User: How does this starting nanobody sit on its target, the gliding motility-associated lipoprotein GldH from Bacteroidaceae?

Target: MNKKIYYAIAMTMCCIIISCTTGTVYHHYIPIENKWMKADTFFFVMPDSMETGVYKTKIGVRHTVTYKYKDLWISIGNNENSKTDTVHLELANKRGNWNSNGTASEYYQYETQGPDIYHKQGQDSIIKIWHIMKDASIENITDIGIKIYQ

Starting nanobody: EVQLVESGGGVVQPGGSLRLSCAASGFTVSTSVMYWYRQAAGIERELIAAIVGGGGQIYVDSVKGRFTISRDNSENTMYLQMNSLRAEDTGLYYCARDRFPFVVRSGPSSYLSWGQGTLVTVSS

Predicted starting complex, target first:
């Protein structure tokens, strides 16, 4: 009897969570041409009109089926302090199956929780992202992006 | 059609100053991500500075405090004020416009529209 109520409450909580994530204030991906060189840094620019506050982030990539590692390691930093965070994207499990959401077009998208960020209205907040794999360049990561929400 | 025309390059002694201009047409500078890149002999183009739609500015460490990127929205023109010039600042300076208005990239890309470049020579 209470299990049906529990599922209804859980579905309602899920809808609330989805509604909270629709509070997205920034969500952009950019294509990465050919190779992602270790020296290639992507600077994501939040507009100065965003309200002052602390924001949550998700870091995302798109990759092809031919990406040769199960992992992608990146660093993320903020122009307002020297702090950098390491973000681990576990794109495949130990068996080699993709954890990413596949598409019919042979591309996979994966998102993971990033660090919280602070933004002060009237300034451009700049989030820097670069890969920290051992390779000088990596192939088959086709897009890098960030979602910022409250 | 997007067009970018650089001007203001020349020969200058170390410690001198130059102001580069990038006249733009076919798009609005004030809502675009705009760049100055530099190409020294034998190396690839490198990011020097960028300006974004909200007026935020990005500089590489080697030029911070010496170079200032700016724009005049009424003239649809971007500028680079270069002070305290050094021999290593010698190179061909390009302005560029990014197709994407929300990201700055540190490396050249096919998503950038380029001008023809203006030569800056710093020599004693």
């Amino acid at each position: 009897m209470n299990k049906k109520i529990y599922y209804a409450i859980a579905m309602t909580m899920c809808c609330i969570i989805i509604s909270c994530t629709t509070g997205t204030v920034y969500h952009h991906y950019i294509p990465i041409e050919n190779k992602w060189m270790k020296a290639d840094t992507f600077f994501f620019v939040m507009p100065d009109s965003m309200e002052t506050g602390v924001y949550k982030t998700k870091i995302g990539v798109r990759h092809t089926v031919t990406y040769k590692y199960k992992d992608l390691w990146i660093s993320i930093g903020n122009n307002e302090n020297s702090k950098t965070d390491t973000v681990h994207l576990e794109l495949a499990n130990k068996r080699g199956n993709w954890n990413s959401n596949g598409t019919a077009s042979e591309y996979y998208q994966y998102e993971t929780q990033g660090p919280d960020i602070y933004h002060k209205q009237g300034q451009d907040s700049i989030i820097k992202i670069w890969h920290i794999m051992k390779d000088a360049s990596i192939e088959n990561i086709t897009d890098i992006g960030i979602k910022i929400y409250q | 059609e997007v067009q970018l025309v650089e001007s203001g390059g020349g020969v200058v002694q170390p410690g001198g100053s130059l102001r580069l201009s990038c006249a733009a047409s076919g798009f609005t500078v004030s809502t675009s991500v705009m760049y100055w890149y530099r190409q020294a002999a034998g190396i690839e183009r490198e990011l020097i500075a960028a300006i974004v739609g909200g007026g935020g500015q990005i500089y590489v460490d080697s030029v911070k405090g010496r170079f200032t990127i700016s724009r005049d929205n009424s003239e649809n023109t971007m500028y680079l004020q270069m002070n305290s010039l050094r021999a290593e600042d010698t190179g061909l300076y390009y302005c560029a416009r990014d197709r994407f208005p929300f990201v700055v990239r540190s490396g050249p890309s096919s998503y950038l529209s380029w001008g023809q470049g203006t030569l800056v020579t710093v020599s004693s």

Advisor: The binder's CDR3 loop pairs backbone to backbone with the target strand around Phe43 and reaches the neighbouring stretch from Tyr26 to Glu33. CDR2 rests against target Phe43, Val45 and Ile126. Numbering runs sequentially along each chain, without an antibody scheme. All structures and binding changes here are computed, not measured.

User: Binder Val52 touches target Val45, Arg105 grazes target Phe42, and Tyr111 rests on target Pro31 and Glu33. Would Val52 to Asn, Arg105 to Phe and Tyr111 to Leu give a firmer hold?

Advisor: No, the predicted hold is far weaker. No reliable placement emerges, and the three substitutions cannot be judged separately.

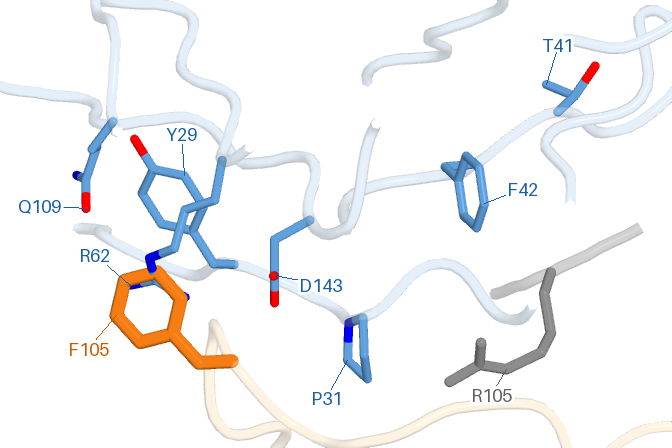
Arg105 to Phe, overlaid on the earlier pose near target Pro31 and Phe42, with the old side chain gray, the new orange and target residues blue. Each close-up shows one of several predicted models, with close polar atoms joined by dashes; only those that persist from model to model count as bonds in the text.

User: Binder Val104 lies against target Phe43 and pairs with its backbone. Does Val104 to Glu improve affinity?

Advisor: No, predicted affinity is much poorer, with no dependable pose. A charge probably suits this hydrophobic patch badly.

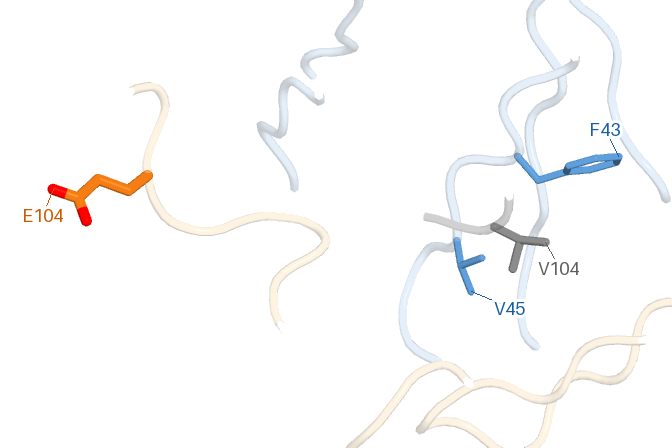
Val104 to Glu, overlaid on the earlier pose near target Phe43 and Val45.

User: Binder Phe102 touches target His28 and Ile30, while Ser109 and Ser110 hydrogen-bond to target Glu33. Rate Phe102 to Gln, Ser109 to Asn and Ser110 to Ala.

Advisor: Very harmful, by prediction. The binder's position becomes uncertain; losing the ring, the hydroxyls or both could be responsible.

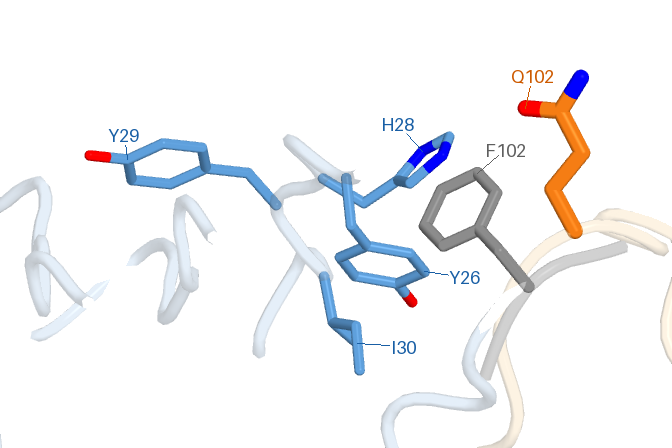
Phe102 to Gln near target His28 and Ile30.

User: Binder Gly107 skims target Asp40. With Val52 on target Val45 and Ser109 bonded to target Glu33, would Val52 to Thr, Gly107 to Tyr and Ser109 to Arg outcompete the start?

Advisor: Yes, that is the prediction, making this the best design so far. Thr52 adds a hydrogen bond to target Asp124, Tyr107 engages target Asp40, and Arg109 meets target Ile30. Binder Arg105 gains a salt bridge to Asp40. These gains may outweigh some lost aromatic packing, though no single substitution can take the credit.

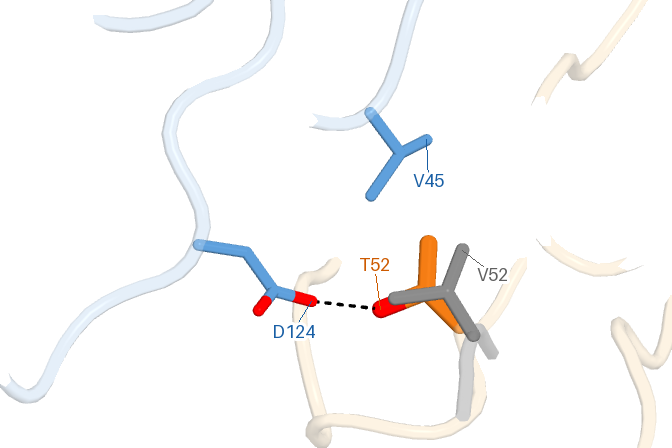
Val52 to Thr near target Val45 and Asp124.

User: Besides that bridge, binder Arg105 now leans on target Phe42. Does Arg105 to Glu cost anything?

Advisor: Yes, much of the predicted binding, and no clear pose remains. Glutamate would probably repel target Asp40.

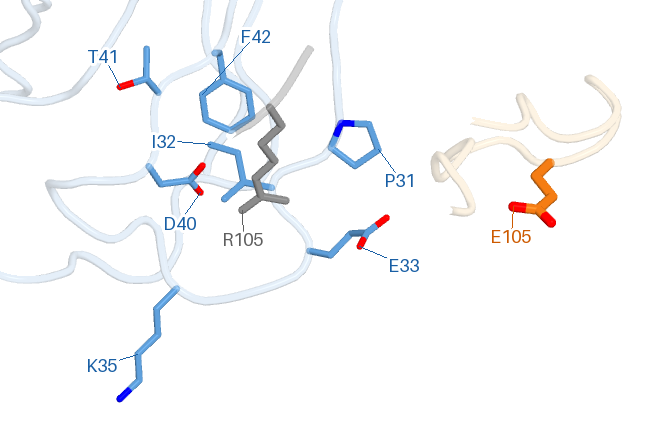
Arg105 to Glu, overlaid on the earlier pose near target Asp40 and Phe42.

User: Binder Ile58 and Val104 both touch target Phe43, and Arg105 pairs with target Asp40. Would Ile58 to Leu, Val104 to Trp and Arg105 to Lys grip more firmly?

Advisor: No, less firmly in the model. Leu58 keeps the old contacts and Trp104 also reaches target Val45 and Ile126, but Lys105 lacks the salt bridge, which may outweigh the extra packing.

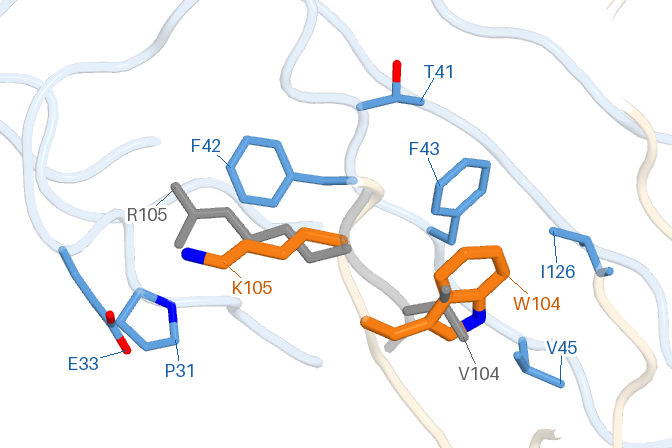
Arg105 to Lys and Val104 to Trp near target Phe42, Phe43 and Val45.

User: Binder Ile58 contacts target Phe43 and Ile126. Does Ile58 to Val give better affinity?

Advisor: Yes, predicted affinity improves, and Val58 is carried forward. It touches only Phe43. Binder Arg105 and Arg109 gain hydrogen bonds to the target backbone, while binder Gln57 and Phe102 lose theirs. The smaller side chain may let the binder settle differently.

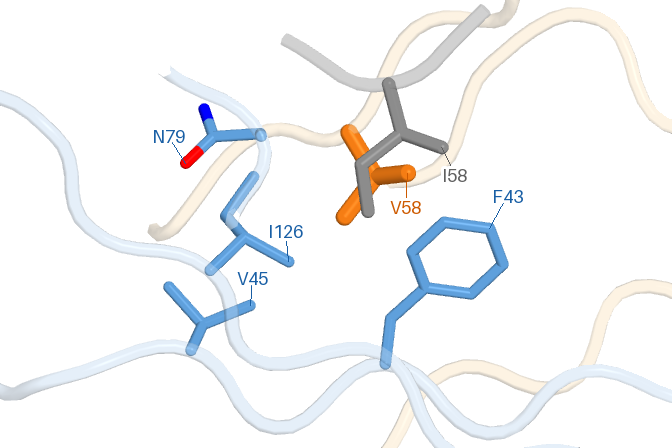
Ile58 to Val near target Phe43 and Ile126.

User: Binder Arg105 now bonds to the backbone of target Pro31 and Ile32 while bridging to Asp40. Rate Arg105 to Lys alone.

Advisor: Strongly harmful, the predictions say. Lysine lies against target Ile30 and Phe42 without those polar links. Charge alone seems insufficient: arginine's broad guanidinium group can bond to several partners at once.

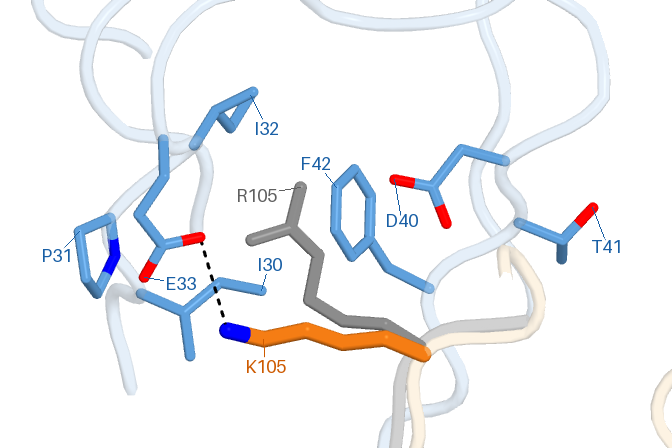
Arg105 to Lys near target Ile30, Asp40 and Phe42.

User: Binder Thr52 touches target Val45, Phe100 touches target Ile30, and Val103 nestles among target Ile30, Phe42 and Phe44. Would Thr52 to Asn, Phe100 to Leu and Val103 to Ile outcompete the best design so far?

Advisor: No, it is expected to lose badly. Without a trustworthy pose, contacts cannot explain why.

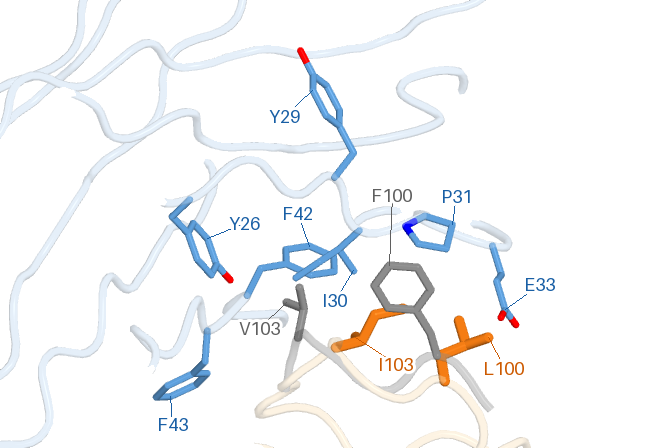
Val103 to Ile and Phe100 to Leu near target Ile30 and Phe42.

User: In that same hydrophobic cluster, does binder Val103 to Ser cost anything?

Advisor: Yes, predicted binding falls sharply. Serine only brushes target Ile30 and Pro31, the binder shifts, and its Arg105 and Arg109 lose hydrogen bonds. Valine probably anchors the loop in a way a small polar residue cannot.

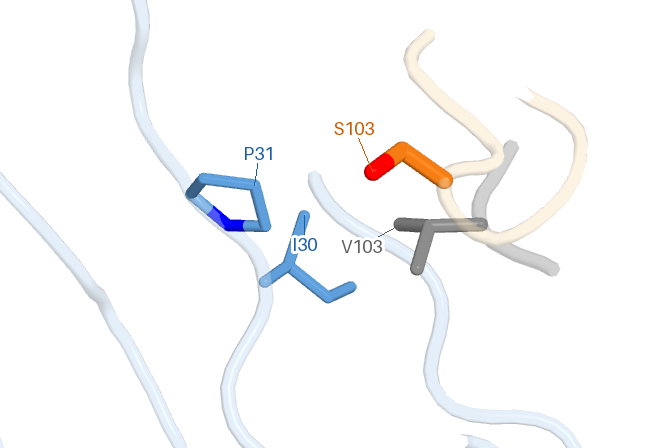
Val103 to Ser near target Ile30 and Pro31, with the old binder overlaid on the new pose.

User: Binder Tyr107 covers target Met37 and Asp40, bonding to the latter through its own backbone. Would Tyr107 to Gly hold more firmly?

Advisor: Yes, the modelled hold is firmer, so glycine is carried forward. The backbone bond survives, and binder Arg105 packs against target Asp40 and trades its bond to target Pro31 for one to Lys35. Removing the ring may give that arginine a better fit.

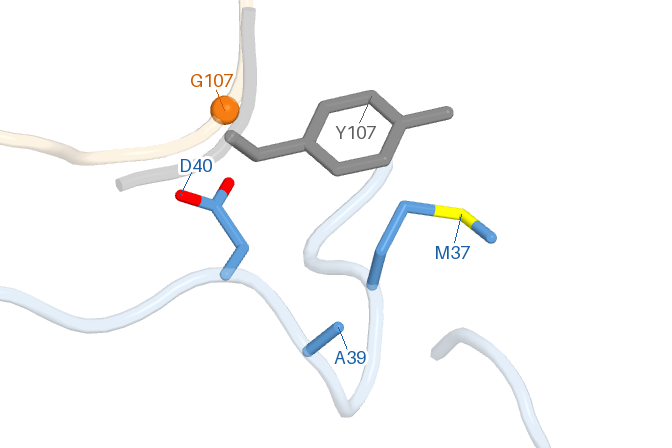
Tyr107 to Gly near target Met37 and Asp40.

User: Binder Gly107 makes just that backbone bond. Does Gly107 to Leu improve affinity?

Advisor: No, computed affinity is far poorer. Leucine touches target Met37 and Asp40, but the bond disappears, as does binder Arg105's bond to target Lys35. As with tyrosine, bulk here seems to disturb the loop.

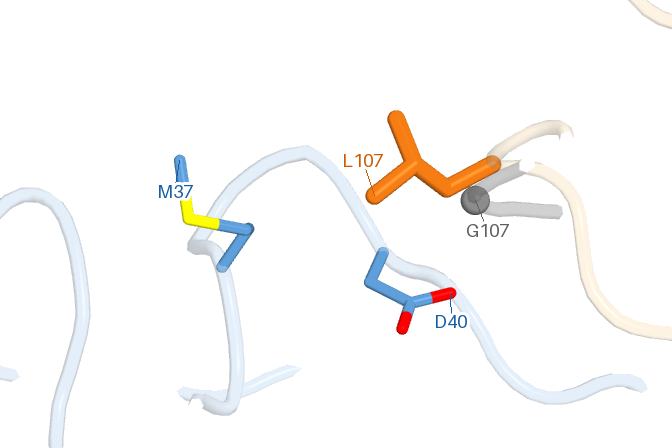
Gly107 to Leu near target Met37 and Asp40.

User: Binder Val58 rests on target Phe43. Rate Val58 to Met.

Advisor: It is predicted to be very harmful. Methionine also reaches target Ile126, but binder Phe100 leaves target Tyr29 and Ile30, and Arg105 loses target Lys35. A longer side chain may push CDR3 out of its preferred seat.

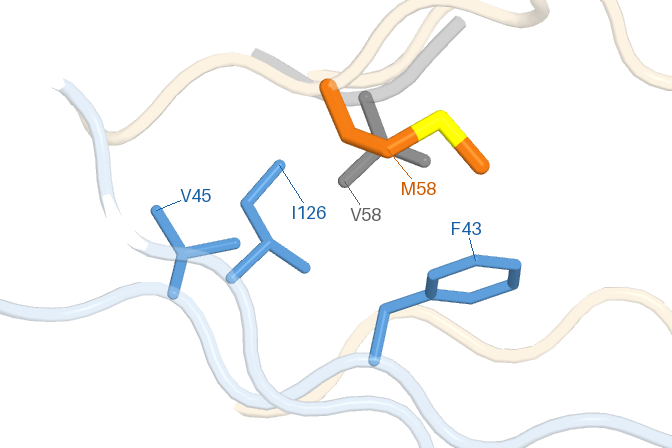
Val58 to Met near target Phe43 and Ile126.

User: Binder Phe102 meets target His28, Ser106 bonds to the backbone of target Ala39 and Thr41, and Tyr111 touches target Glu33. Would Phe102 to Arg, Ser106 to Leu and Tyr111 to Ile outcompete the best design so far?

Advisor: No, it is predicted to fall far behind, with no settled pose. Two rings and a bonding hydroxyl go together, and any of them might matter.

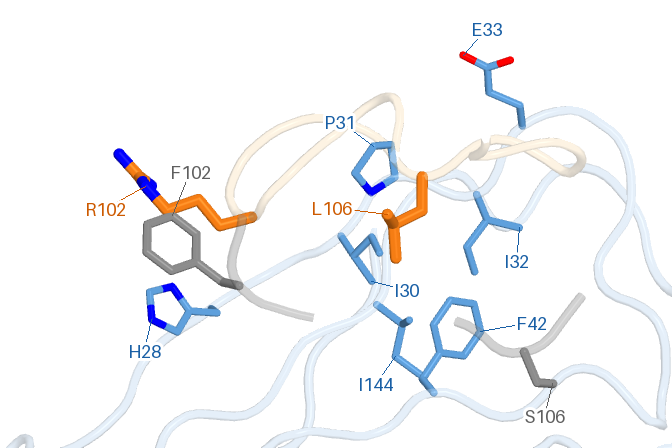
Ser106 to Leu and Phe102 to Arg, overlaid on the earlier pose near target His28 and Phe42.

User: Binder Gly56 grazes target Val45, Val104 lies on target Phe43, and Arg105 bridges to target Asp40. Do Gly56 to Glu, Val104 to Gly and Arg105 to Tyr cost anything?

Advisor: Yes, the computed loss is large, and the placement is unreliable. Glycine may loosen the strand pairing and tyrosine cannot form the salt bridge, but their shares are unknown.

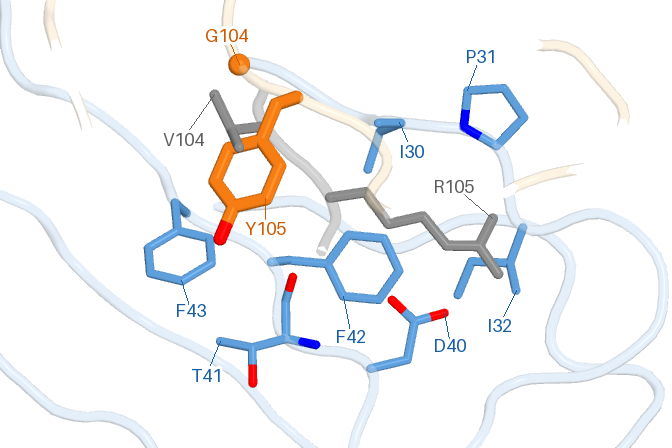
Arg105 to Tyr and Val104 to Gly, overlaid on the earlier pose near target Asp40 and Phe43.

User: Binder Arg105 also presses against target Ile32 and Phe42. Would Arg105 to Leu hold more firmly?

Advisor: No, far less firmly by prediction, with no convincing pose. Hydrophobic packing apparently cannot replace arginine's reach and polar bonds.

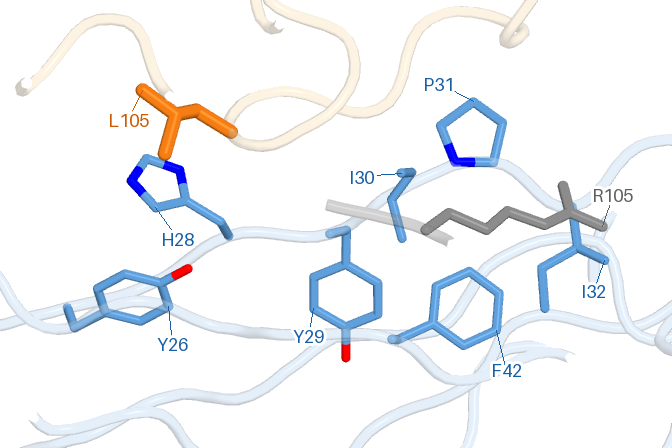
Arg105 to Leu, overlaid on the earlier pose near target Ile32 and Phe42.

User: Binder Ser106 bonds to target Ala39 and Thr41. Does Ser106 to Asn give better affinity?

Advisor: No, expected affinity is much poorer. Asparagine keeps the Thr41 bonds and touches target Phe43 but loses Ala39, while binder Arg105 loses target Lys35. The larger amide probably fits this loop less well than a hydroxyl.

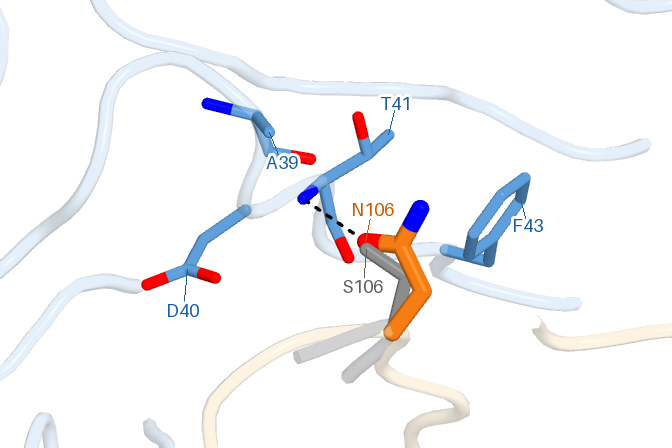
Ser106 to Asn near target Ala39, Thr41 and Phe43.

User: Binder Phe102, Gly107 and Tyr111 contact target His28, Asp40 and Glu33, respectively. Rate Phe102 to Glu, Gly107 to Leu and Tyr111 to Phe.

Advisor: Severely harmful in the model, which finds no reliable placement. Leu107 is damaging alone and may suffice, leaving the other two untested in isolation.

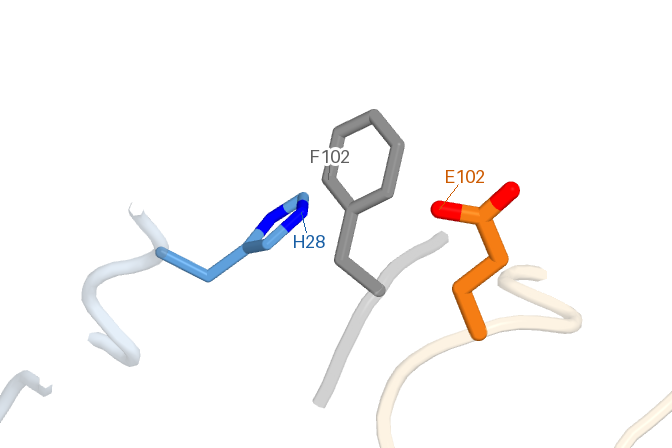
Phe102 to Glu near target His28.

User: Which design is best overall?

Advisor: It carries Val52 to Thr, Ile58 to Val and Ser109 to Arg, with Gly107 restored, and is predicted to bind far better than the start, in a confidently modelled pose.

Its sequence: EVQLVESGGGVVQPGGSLRLSCAASGFTVSTSVMYWYRQAAGIERELIAAITGGGGQVYVDSVKGRFTISRDNSENTMYLQMNSLRAEDTGLYYCARDRFPFVVRSGPRSYLSWGQGTLVTVSS

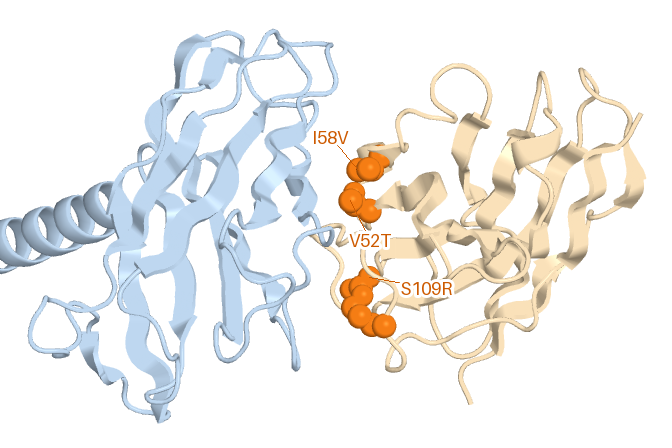
The final complex, with the target pale blue, the binder pale orange and side chains differing from the start as orange spheres.

User: What does this target want from a binder?

Advisor: The predictions favor an interface carried by CDR3 positions 103 to 107. Valine at 103 fits among target Ile30, Phe42 and Phe44, and valine at 104 pairs along target Phe43. Arginine at 105 links target Asp40 to nearby backbone, serine at 106 bonds to target Ala39 and Thr41, and glycine suits 107. Around this core, they favor a compact valine at binder position 58. The binder's aromatics at 100, 102 and 111 stay, as do Thr52 and Arg109, though none is tested alone.

They disfavor replacing Arg105, even with lysine, putting a small polar residue at 103 or an acid at 104, and adding bulk at 58, 106 or 107. Extra packing at those three positions comes with weaker predicted binding, probably because it unsettles the loop's hydrogen bonds.